Single mutations in an antibody Fv modelled against a lactococcin 972 family bacteriocin

The binder, an antibody Fv, covers a patch of strands and adjoining loops on a lactococcin 972 family bacteriocin from Spongiactinospora rosea. This surface is rich in aromatic side chains, with glycines and a few charged residues among them. All structures and all changes in binding described here come from computation, and none has been checked by experiment.

Target sequence, possibly one domain of the protein: MITMAAVLVGVQTGPASAATYPVQLWMDKGSYNVGEYPYYSVTGPPYTPIYWSSTRDGSSTGEEDAYYGHRTDAHGNWTSFGGVWTSSHVGTWSKIAKLNGITATAYFSVC

Starting design: VH: QVQLKESGPGLVAPSQSLSITCTVSGFSLTDFGVNWVRQPPGKGLEWLGMIWANGKTYYNSALKSRLSISKDNSKSQVFLKMNSLHTDDTARYYCARSENTTLAYWGQGTTLTVSS VL: DIQMTQSPASLSASVGETVTITCRASGNIRILLAWYQQKQGKSPQLLVYYANRLEDGVPSRFSGSGSGTQYSLKINSLQPEDFGSYYCQHMIQYVATFGGGTKLEIK

Predicted structure:
């Protein structure tokens, strides 16, 4: 998987360090226009459910540890498009992925 | 074990409505979305729509005006309703569980014939 | 709305041959493409997801490849059990689209 340009942080020395699988969340853009689709990529422990939370303009969107049936594959990867941005989504966002209680956050805007 | 099974009326007259039930086992409808897909005889697969774990629905835009998907989580059932049937709606109807962006688990399908 | 163009519509090949089926998307689908096999009278079965990841239990003679708008399914050393129809599928999280299908006949 080369779509993740970032270096994984927190990996301990030794084979298959069981104590840590870094949880990372990537989005393909930092800013979106209405009508565009976000592209999410998550890395973390294998076969692990992903719970989602988000804020818009500093307030919860109502998405709080939401589960949609998303989970990482055997390699610890999950990727998908999200829903299309509409005018009701305009604002400054955080999106949070939680895997086994460990979170990663991405920040972006919708214009 | 994940299982899905479709049941429906088999034969329906044109202009009437269809109701097909997908009964699931081995997973909770609060955890996974379910899709409806049909296949006319000798033809390809056509996605009709889905219902998410949280109850939101999405539909094939060409058919949206005639489709309704709902579910009963406590009965482990998903329902497909389609109005104003045409003979072109004759097909095998499948339900399938979402696995992220794929449909990894399918029912055996049920045949609907729309004929006078 | 992404459209999926699958080719060829039908294909005949002998046991032992290698075949390639292609799927072209009308826009960049960023490896979110799956391949299904459907044998006569049976439900579709997932073969490949994320363009090149084999579903558990799928023989290694199947392989997927591609990125952007162009994707392929390759079947090496065709076996008699490989005949049937093949479909590509893309989903933007909530809306799925299937290709038109390829009927593979074994000579």
């Amino acid at each position: 998987m080369i779509t993740m340009a970032a270096v994984l942080v927190g990996v301990q020395t030794g084979p298959a360090s069981a104590a840590t699988y870094p949880v990372q969340l990537w989005m393909d853009k930092g800013s979106y226009n209405v009508g565009e689709y976000p592209y999410y990529s998550v890395t973390g422990p294998p076969y692990t459910p992903i719970y989602w939370s988000s804020t818009r303009d500093g307030s919860s969107t109502g998405e709080e540890d939401a589960y949609y049936g998303h989970r990482t594959d055997a390699h610890g990867n999950w990727t998908s498009f999200g829903g299309v941005w509409t005018s009701s989504h305009v604002g400054t966002w955080s999106k949070i992925a939680k895997l086994n209680g460990i979170t990663a956050t991405a920040y972006f805007s919708v214009c | 074990q994940v299982q899905l099974k479709e049941s429906g009326p088999g034969l329906v007259a044109p202009s009437q409505s269809l109701s097909i039930t997908c009964t699931v086992s081995g997973f909770s409808l609060t955890d996974f979305g379910v899709n409806w897909v049909r296949q006319p005889p000798g033809k390809g697969l056509e996605w009709l729509g889905m219902i998410w774990a949280n109850g939101k629905t999405y539909y094939n835009s060409a058919l949206k005006s005639r489709l309704s998907i709902s579910k009963d989580n406590s009965k482990s059932q998903v329902f497909l309703k389609m109005n104003s049937l045409h003979t072109d709606d004759t097909a095998r109807y499948y339900c399938a569980r979402s696995e992220n962006t794929t449909l990894a688990y399918w029912g055996q399908g049920t045949t609907l014939t729309v004929s006078s | 709305d992404i459209q999926m163009t699958q080719s060829p519509a039908s294909l005949s090949a002998s046991v032992g041959e290698t075949v390639t089926i292609t799927c072209r998307a009308s826009g960049n689908i960023r490896i979110l493409l799956a391949w299904y096999q459907q044998k006569q009278g049976k439900s579709p079965q997932l073969l490949v997801y994320y363009a090149n990841r084999l579903e558990d239990g799928v023989p290694s003679r199947f392989s997927g490849s591609g990125s952007g708008t162009q994707y392929s399914l390759k079947i090496n050393s065709l076996q008699p059990e490989d005949f049937g129809s093949y479909y590509c599928q893309h989903m933007i999280q909530y809306v799925a689209t299937f290709g038109g299908g390829t009927k593979l006949e074994i000579k």

Numbering is sequential along each chain. Binder residues are marked VH or VL, and all others belong to the target. Each variant adds one mutation to the working design, the best so far, and is compared with it.

VH p.Ala53Asp places a carboxylate in CDR-H2, where the alanine has no steady target contact. The variant is predicted to behave as a severely compromised binder. It has no reliable pose, possibly because charge or added bulk is poorly tolerated beside the target's Tyr67 and Tyr68.

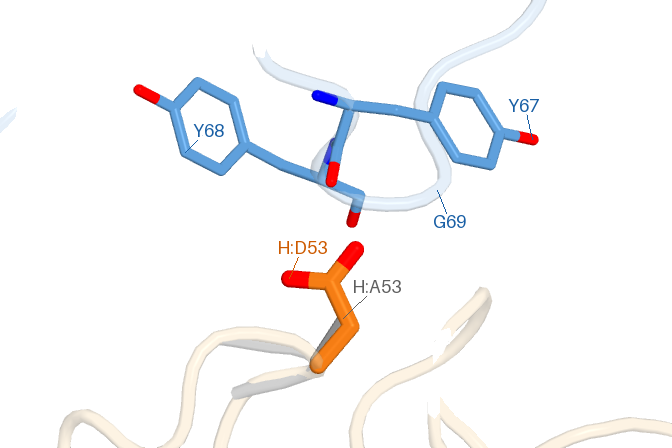
VH p.Ala53Asp laid onto the earlier pose near target Tyr67, Tyr68 and Gly69, with the old side chain gray, the new one orange and target residues blue. Dashes in these pictures mark polar contacts in a single prediction; the text goes by what most predictions agree on, which may be fewer bonds.

VH p.Asn100Asp alters a CDR-H3 residue that hydrogen bonds to the target's Arg71 backbone and to Trp78, and also rests against Trp78. The modelled hold on the target is much weaker. No dependable pose emerges. Aspartate keeps the shape of asparagine, so the added charge or the loss of a hydrogen bond donor is the likely cause.

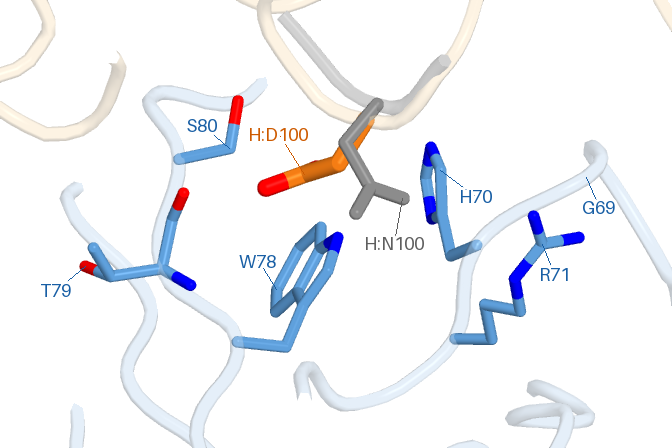
VH p.Asn100Asp laid onto the earlier pose near target Arg71 and Trp78.

VL p.Arg30Ile removes a CDR-L1 arginine that forms a salt bridge with target Asp28, lies against Tyr39 and Phe81, and hydrogen bonds to Tyr39 through its backbone. The result is a large loss of predicted affinity. The complex cannot be placed with confidence, plausibly because isoleucine has neither the reach nor the charge to pair with Asp28.

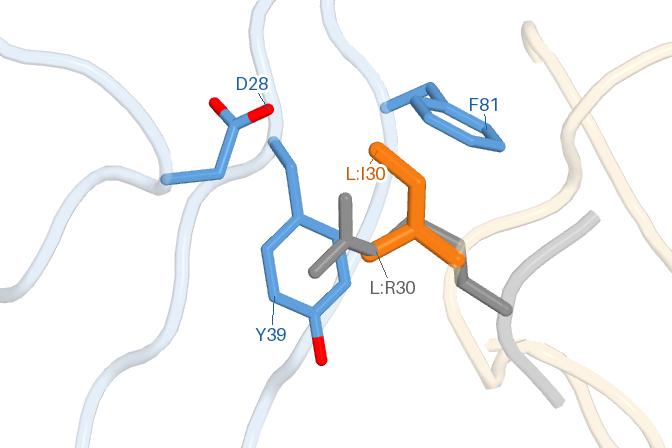
VL p.Arg30Ile with target Asp28, Tyr39 and Phe81.

VH p.Asp31Phe replaces a CDR-H1 aspartate that only grazes target Tyr67 and Gly69. Compared with the working design, it produces tighter predicted binding. The phenylalanine packs against Tyr67, whose ring probably suits an aromatic partner better than a carboxylate. This variant becomes the working design.

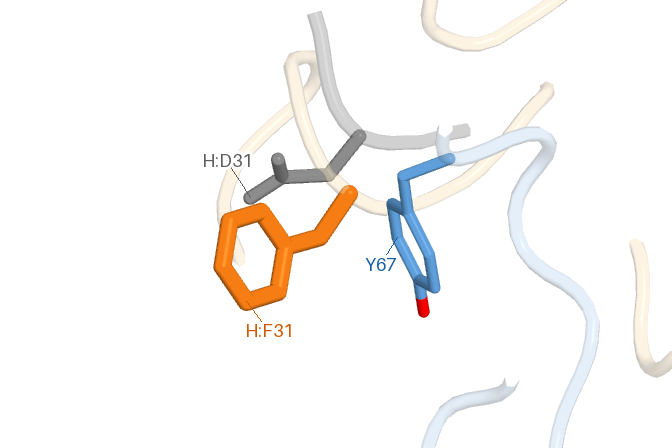
VH p.Asp31Phe with target Tyr67.

VL p.Tyr50Val shortens a CDR-L2 residue that sits on target Thr79 and hydrogen bonds to its backbone. Predicted binding deteriorates sharply. The pose becomes uncertain, which suggests that this strand needs the ring, the hydroxyl or both, and valine offers neither.

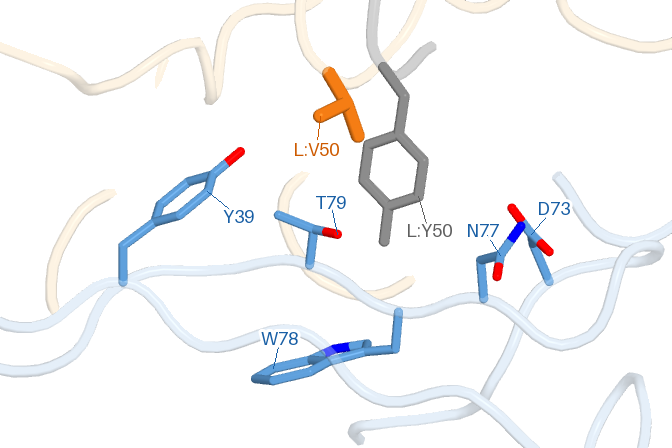
VL p.Tyr50Val with target Thr79 and its neighbors.

VL p.Leu32Tyr enlarges a CDR-L1 residue nestled against target Tyr39, Thr79, Ser80 and Phe81. The variant is expected to behave as a far poorer binder. No credible pose is found, and a site so closely surrounded may lack room for a rigid ring.

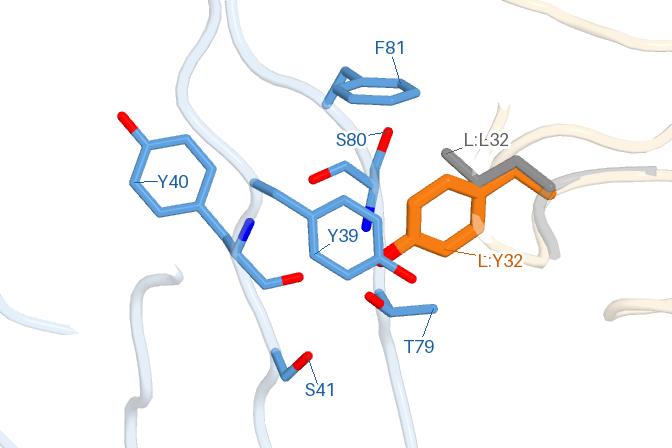
VL p.Leu32Tyr laid onto the earlier pose near target Tyr39, Thr79, Ser80 and Phe81.

VH p.Thr30Pro changes a CDR-H1 position with no lasting target contact. The computed hold on the target is weaker. Proline only brushes Tyr67, and although other residues gain contacts with Phe81, VL Arg30 loses both Asp28 and Phe81 while VL Leu32 loses Tyr39. The constrained backbone may shift how the whole Fv sits.

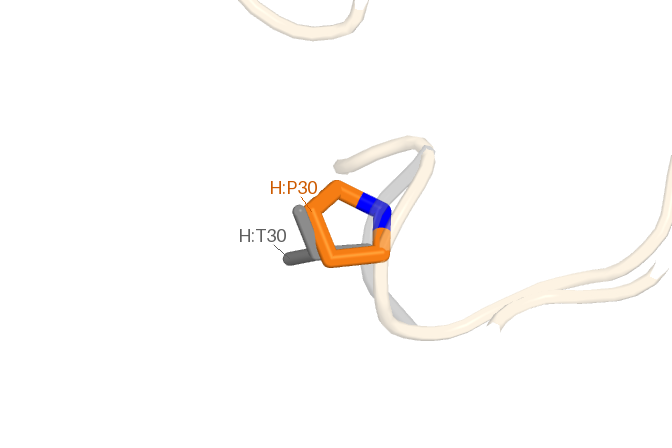
VH p.Thr30Pro with the old binder laid onto the new pose and no target residue close enough to draw.

VL p.Ile92Thr puts a smaller, polar residue at a CDR-L3 position that packs against target Phe81. Predicted affinity is about level. Threonine hardly reaches Phe81, but VH Trp52, VH Thr101 and VL Gln93 gain contacts with that residue, perhaps offsetting this and several losses elsewhere. The mutation is not kept.

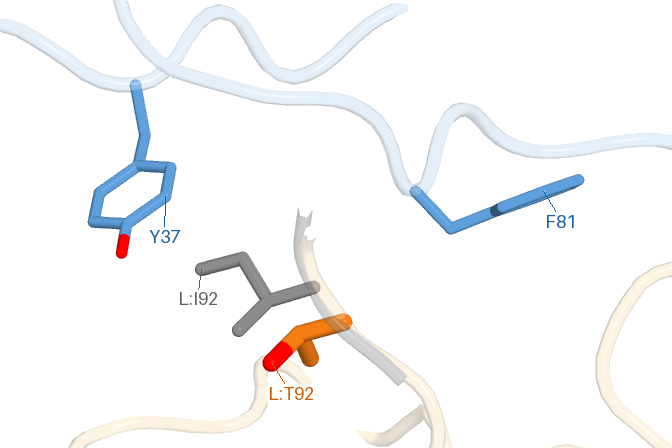
VL p.Ile92Thr with target Tyr37 and Phe81.

VH p.Gly33Leu adds a side chain in CDR-H1, where the glycine makes no consistent target contact. It produces much tighter modelled binding than the working design. Leucine packs on target Gly69, and VH Ala53 now meets Tyr67 and forms a backbone hydrogen bond with Tyr68. Filling the space over a target glycine with a nonpolar group appears to outweigh contacts lost by VH Trp52 and VH Asn100. The mutation joins VH p.Asp31Phe in the working design.

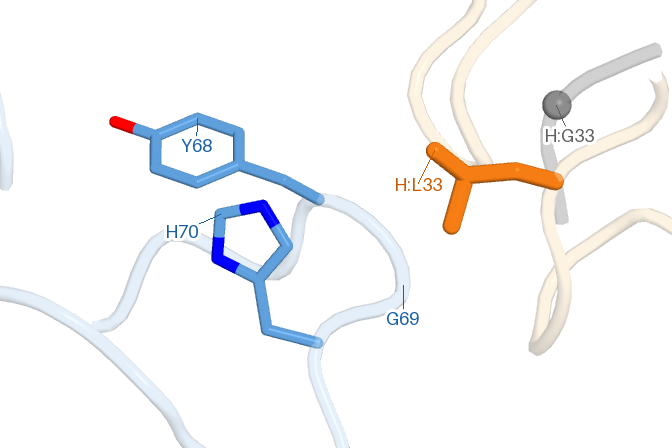
VH p.Gly33Leu with target Tyr68, Gly69 and His70.

VH p.Ala53Ile enlarges the alanine that now touches target Tyr67 and pairs with the Tyr68 backbone. Binding is predicted to deteriorate greatly. Isoleucine contacts both tyrosines, but the backbone hydrogen bond disappears. VH Asn100 regains contacts, while VL Arg30 and VL Leu32 lose some with Tyr39 and Phe81. Together with the aspartate result, this suggests that the position needs a small side chain.

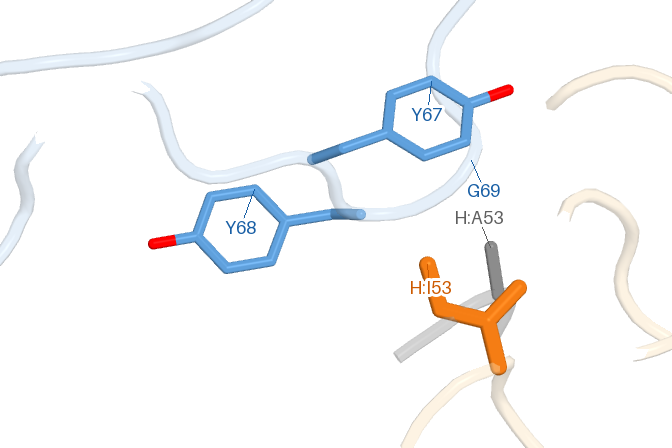
VH p.Ala53Ile with target Tyr67, Tyr68 and Gly69.

VL p.Arg30Asp reverses the charge of the residue that pairs with target Asp28 and contacts Tyr39 and Phe81. The variant behaves in the model as a heavily compromised binder. It has no trustworthy pose, as might be expected when a salt bridge gives way to two neighboring negative charges.

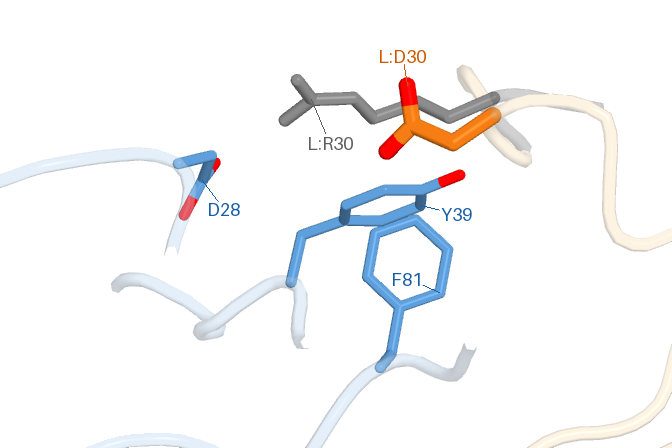
VL p.Arg30Asp laid onto the earlier pose near target Asp28, Tyr39 and Phe81.

VL p.Gln93Gly removes a CDR-L3 side chain from a residue that touches target Trp78 and hydrogen bonds with His70, Ser80 and Phe81. The predicted hold on the target is stronger. Glycine forms a backbone hydrogen bond with Gly82, although VL Tyr94 loses its own bond there. VL Ile92 gains contact with Tyr37, and VH Asn54 with Tyr68. A small, flexible residue probably lets the two backbones fit together more closely. The mutation is carried forward.

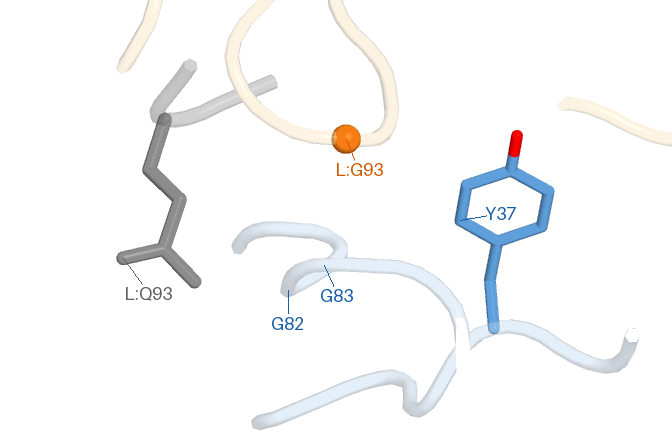
VL p.Gln93Gly with target Tyr37, Gly82 and Gly83, the old binder laid onto the new pose.

VL p.Gly93Arg puts a long, charged side chain on the residue now bonded to the target's Gly82 backbone. A steep loss of predicted affinity follows. Arginine lies against Tyr37 and VL Tyr94 gains a hydrogen bond to Gly83, but the bond to Gly82 is gone. Backbone fit seems to matter more here than side chain contact.

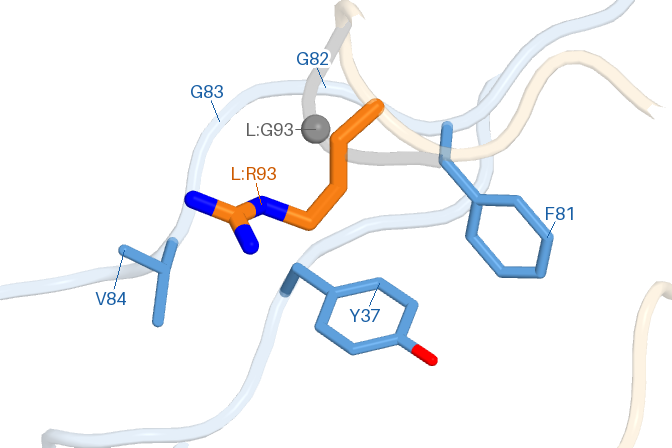
VL p.Gly93Arg with target Tyr37, Phe81, Gly82 and Gly83.

VH p.Leu33Asp exchanges the leucine covering target Gly69 for a shorter, charged residue. It produces far looser computed binding than the working design. Aspartate makes only glancing contact with Tyr68 and Gly69, and VH Ala53 loses its packing and backbone bond with Tyr68. The benefit of leucine therefore seems to depend on its nonpolar bulk.

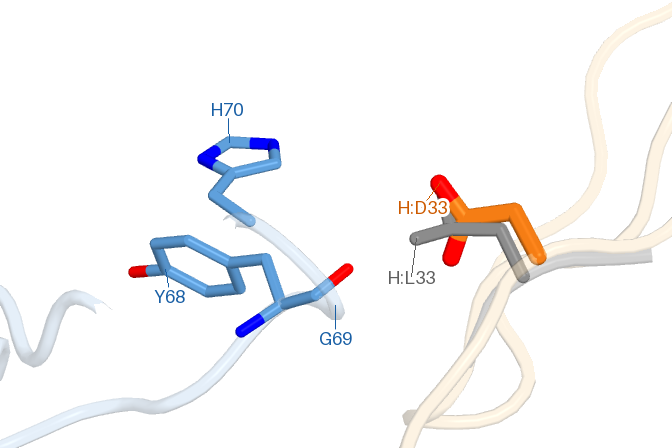
VH p.Leu33Asp with target Tyr68, Gly69 and His70.

VL p.Arg30Val introduces a small branched residue in place of the arginine that contacts target Asp28, Tyr39 and Phe81. Modelled binding deteriorates markedly. Valine keeps the backbone bond to Tyr39 and touches both rings, but loses Asp28 entirely. Of the replacements tried here, this one points most directly to the salt bridge as the important feature.

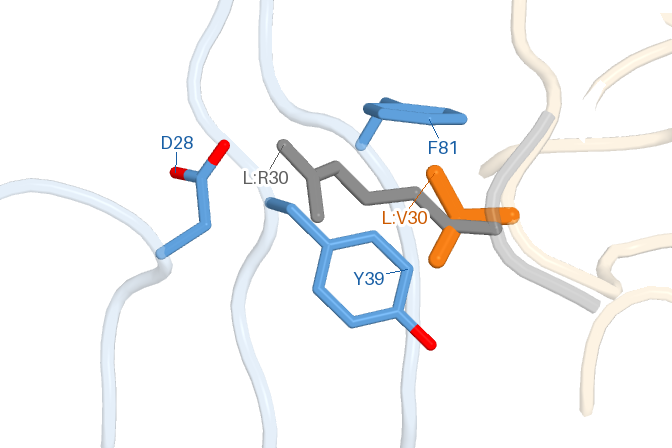
VL p.Arg30Val with target Asp28, Tyr39 and Phe81.

VL p.Ile29Ala trims a CDR-L1 residue that is in only marginal contact with target Phe81. The variant is predicted to behave as a much weaker binder. Alanine makes no steady contact, and although other residues gain contacts with Phe81, the adjacent VL Arg30 loses packing on Asp28 and Phe81 and its bond to Tyr39. The isoleucine probably supports the loop that positions the arginine.

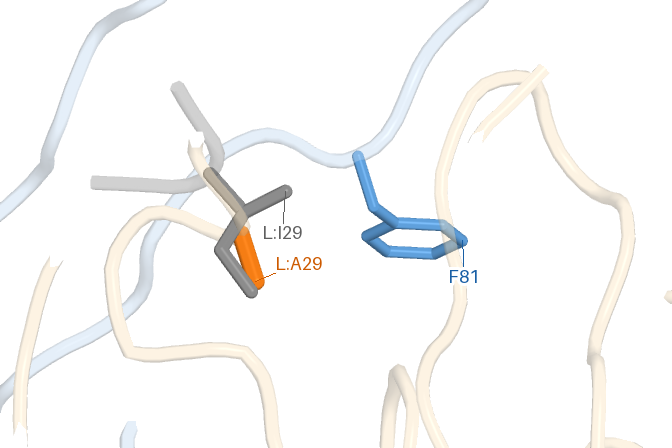
VL p.Ile29Ala with target Phe81.

VL p.Arg53Gln neutralizes a CDR-L2 residue that rests on target His75. The expected hold on the target is essentially unchanged. Glutamine scarcely touches His75, so this contact seems to contribute little. The starting design's salt bridge from this arginine to Asp73 is already absent in the working design, which stays as it is.

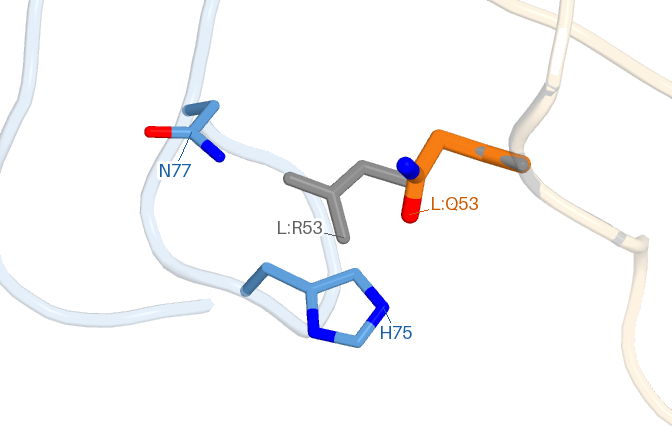
VL p.Arg53Gln with target His75 and Asn77.

VL p.Ile92Leu moves the branch point of a side chain that now contacts both target Tyr37 and Phe81. Predicted affinity falls. Leucine keeps Phe81 but loses Tyr37, and VH Asn54 loses Tyr68. Since threonine was tolerated in an earlier background, branching next to the backbone may matter more here than hydrophobicity.

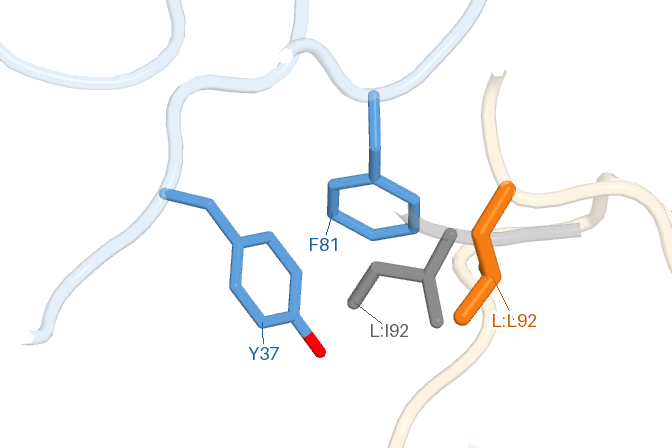
VL p.Ile92Leu with target Tyr37 and Phe81.

The best design overall carries VH p.Asp31Phe, VH p.Gly33Leu and VL p.Gln93Gly. Its interface is modelled with confidence, and its predicted binding is far better than that of the starting design.

Final design: VH: QVQLKESGPGLVAPSQSLSITCTVSGFSLTFFLVNWVRQPPGKGLEWLGMIWANGKTYYNSALKSRLSISKDNSKSQVFLKMNSLHTDDTARYYCARSENTTLAYWGQGTTLTVSS VL: DIQMTQSPASLSASVGETVTITCRASGNIRILLAWYQQKQGKSPQLLVYYANRLEDGVPSRFSGSGSGTQYSLKINSLQPEDFGSYYCQHMIGYVATFGGGTKLEIK

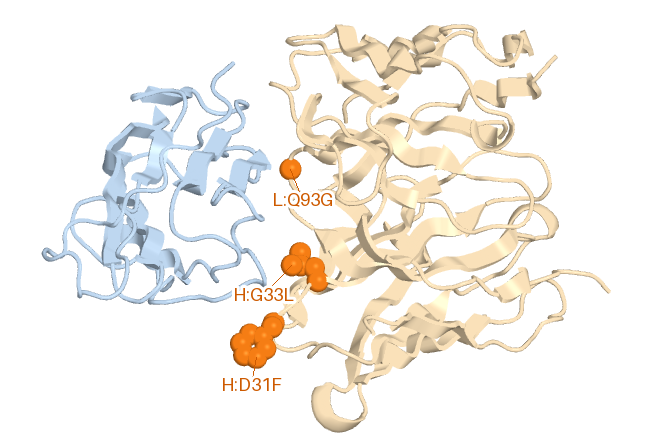
The whole final complex, with the target pale blue, the binder pale orange and the side chains that differ from the start as orange spheres.

The predictions favor a binder that holds both the target's Tyr67 to Gly69 loop and the surface around Tyr39 and Phe81. The loop is best met by an aromatic ring at VH 31, a nonpolar leucine at VH 33 and a small alanine at VH 53. The other surface calls for arginine at VL 30 to pair with Asp28, supported by isoleucine at VL 29, along with leucine at VL 32 and tyrosine at VL 50 against Thr79. Glycine at VL 93 suits the Gly82 backbone, a beta-branched residue is preferred at VL 92, and neutral asparagine is favored at VH 100 beside Trp78. VL 53 accepts either arginine or glutamine.

The models disfavor aspartate at VH 33, VH 53, VH 100 and VL 30, added bulk at VH 53, VL 32 and VL 93, and proline at VH 30. They also argue against changes that gain a local contact while unsettling VL Arg30 or the backbone hydrogen bonds to the target's Tyr68 and Gly82.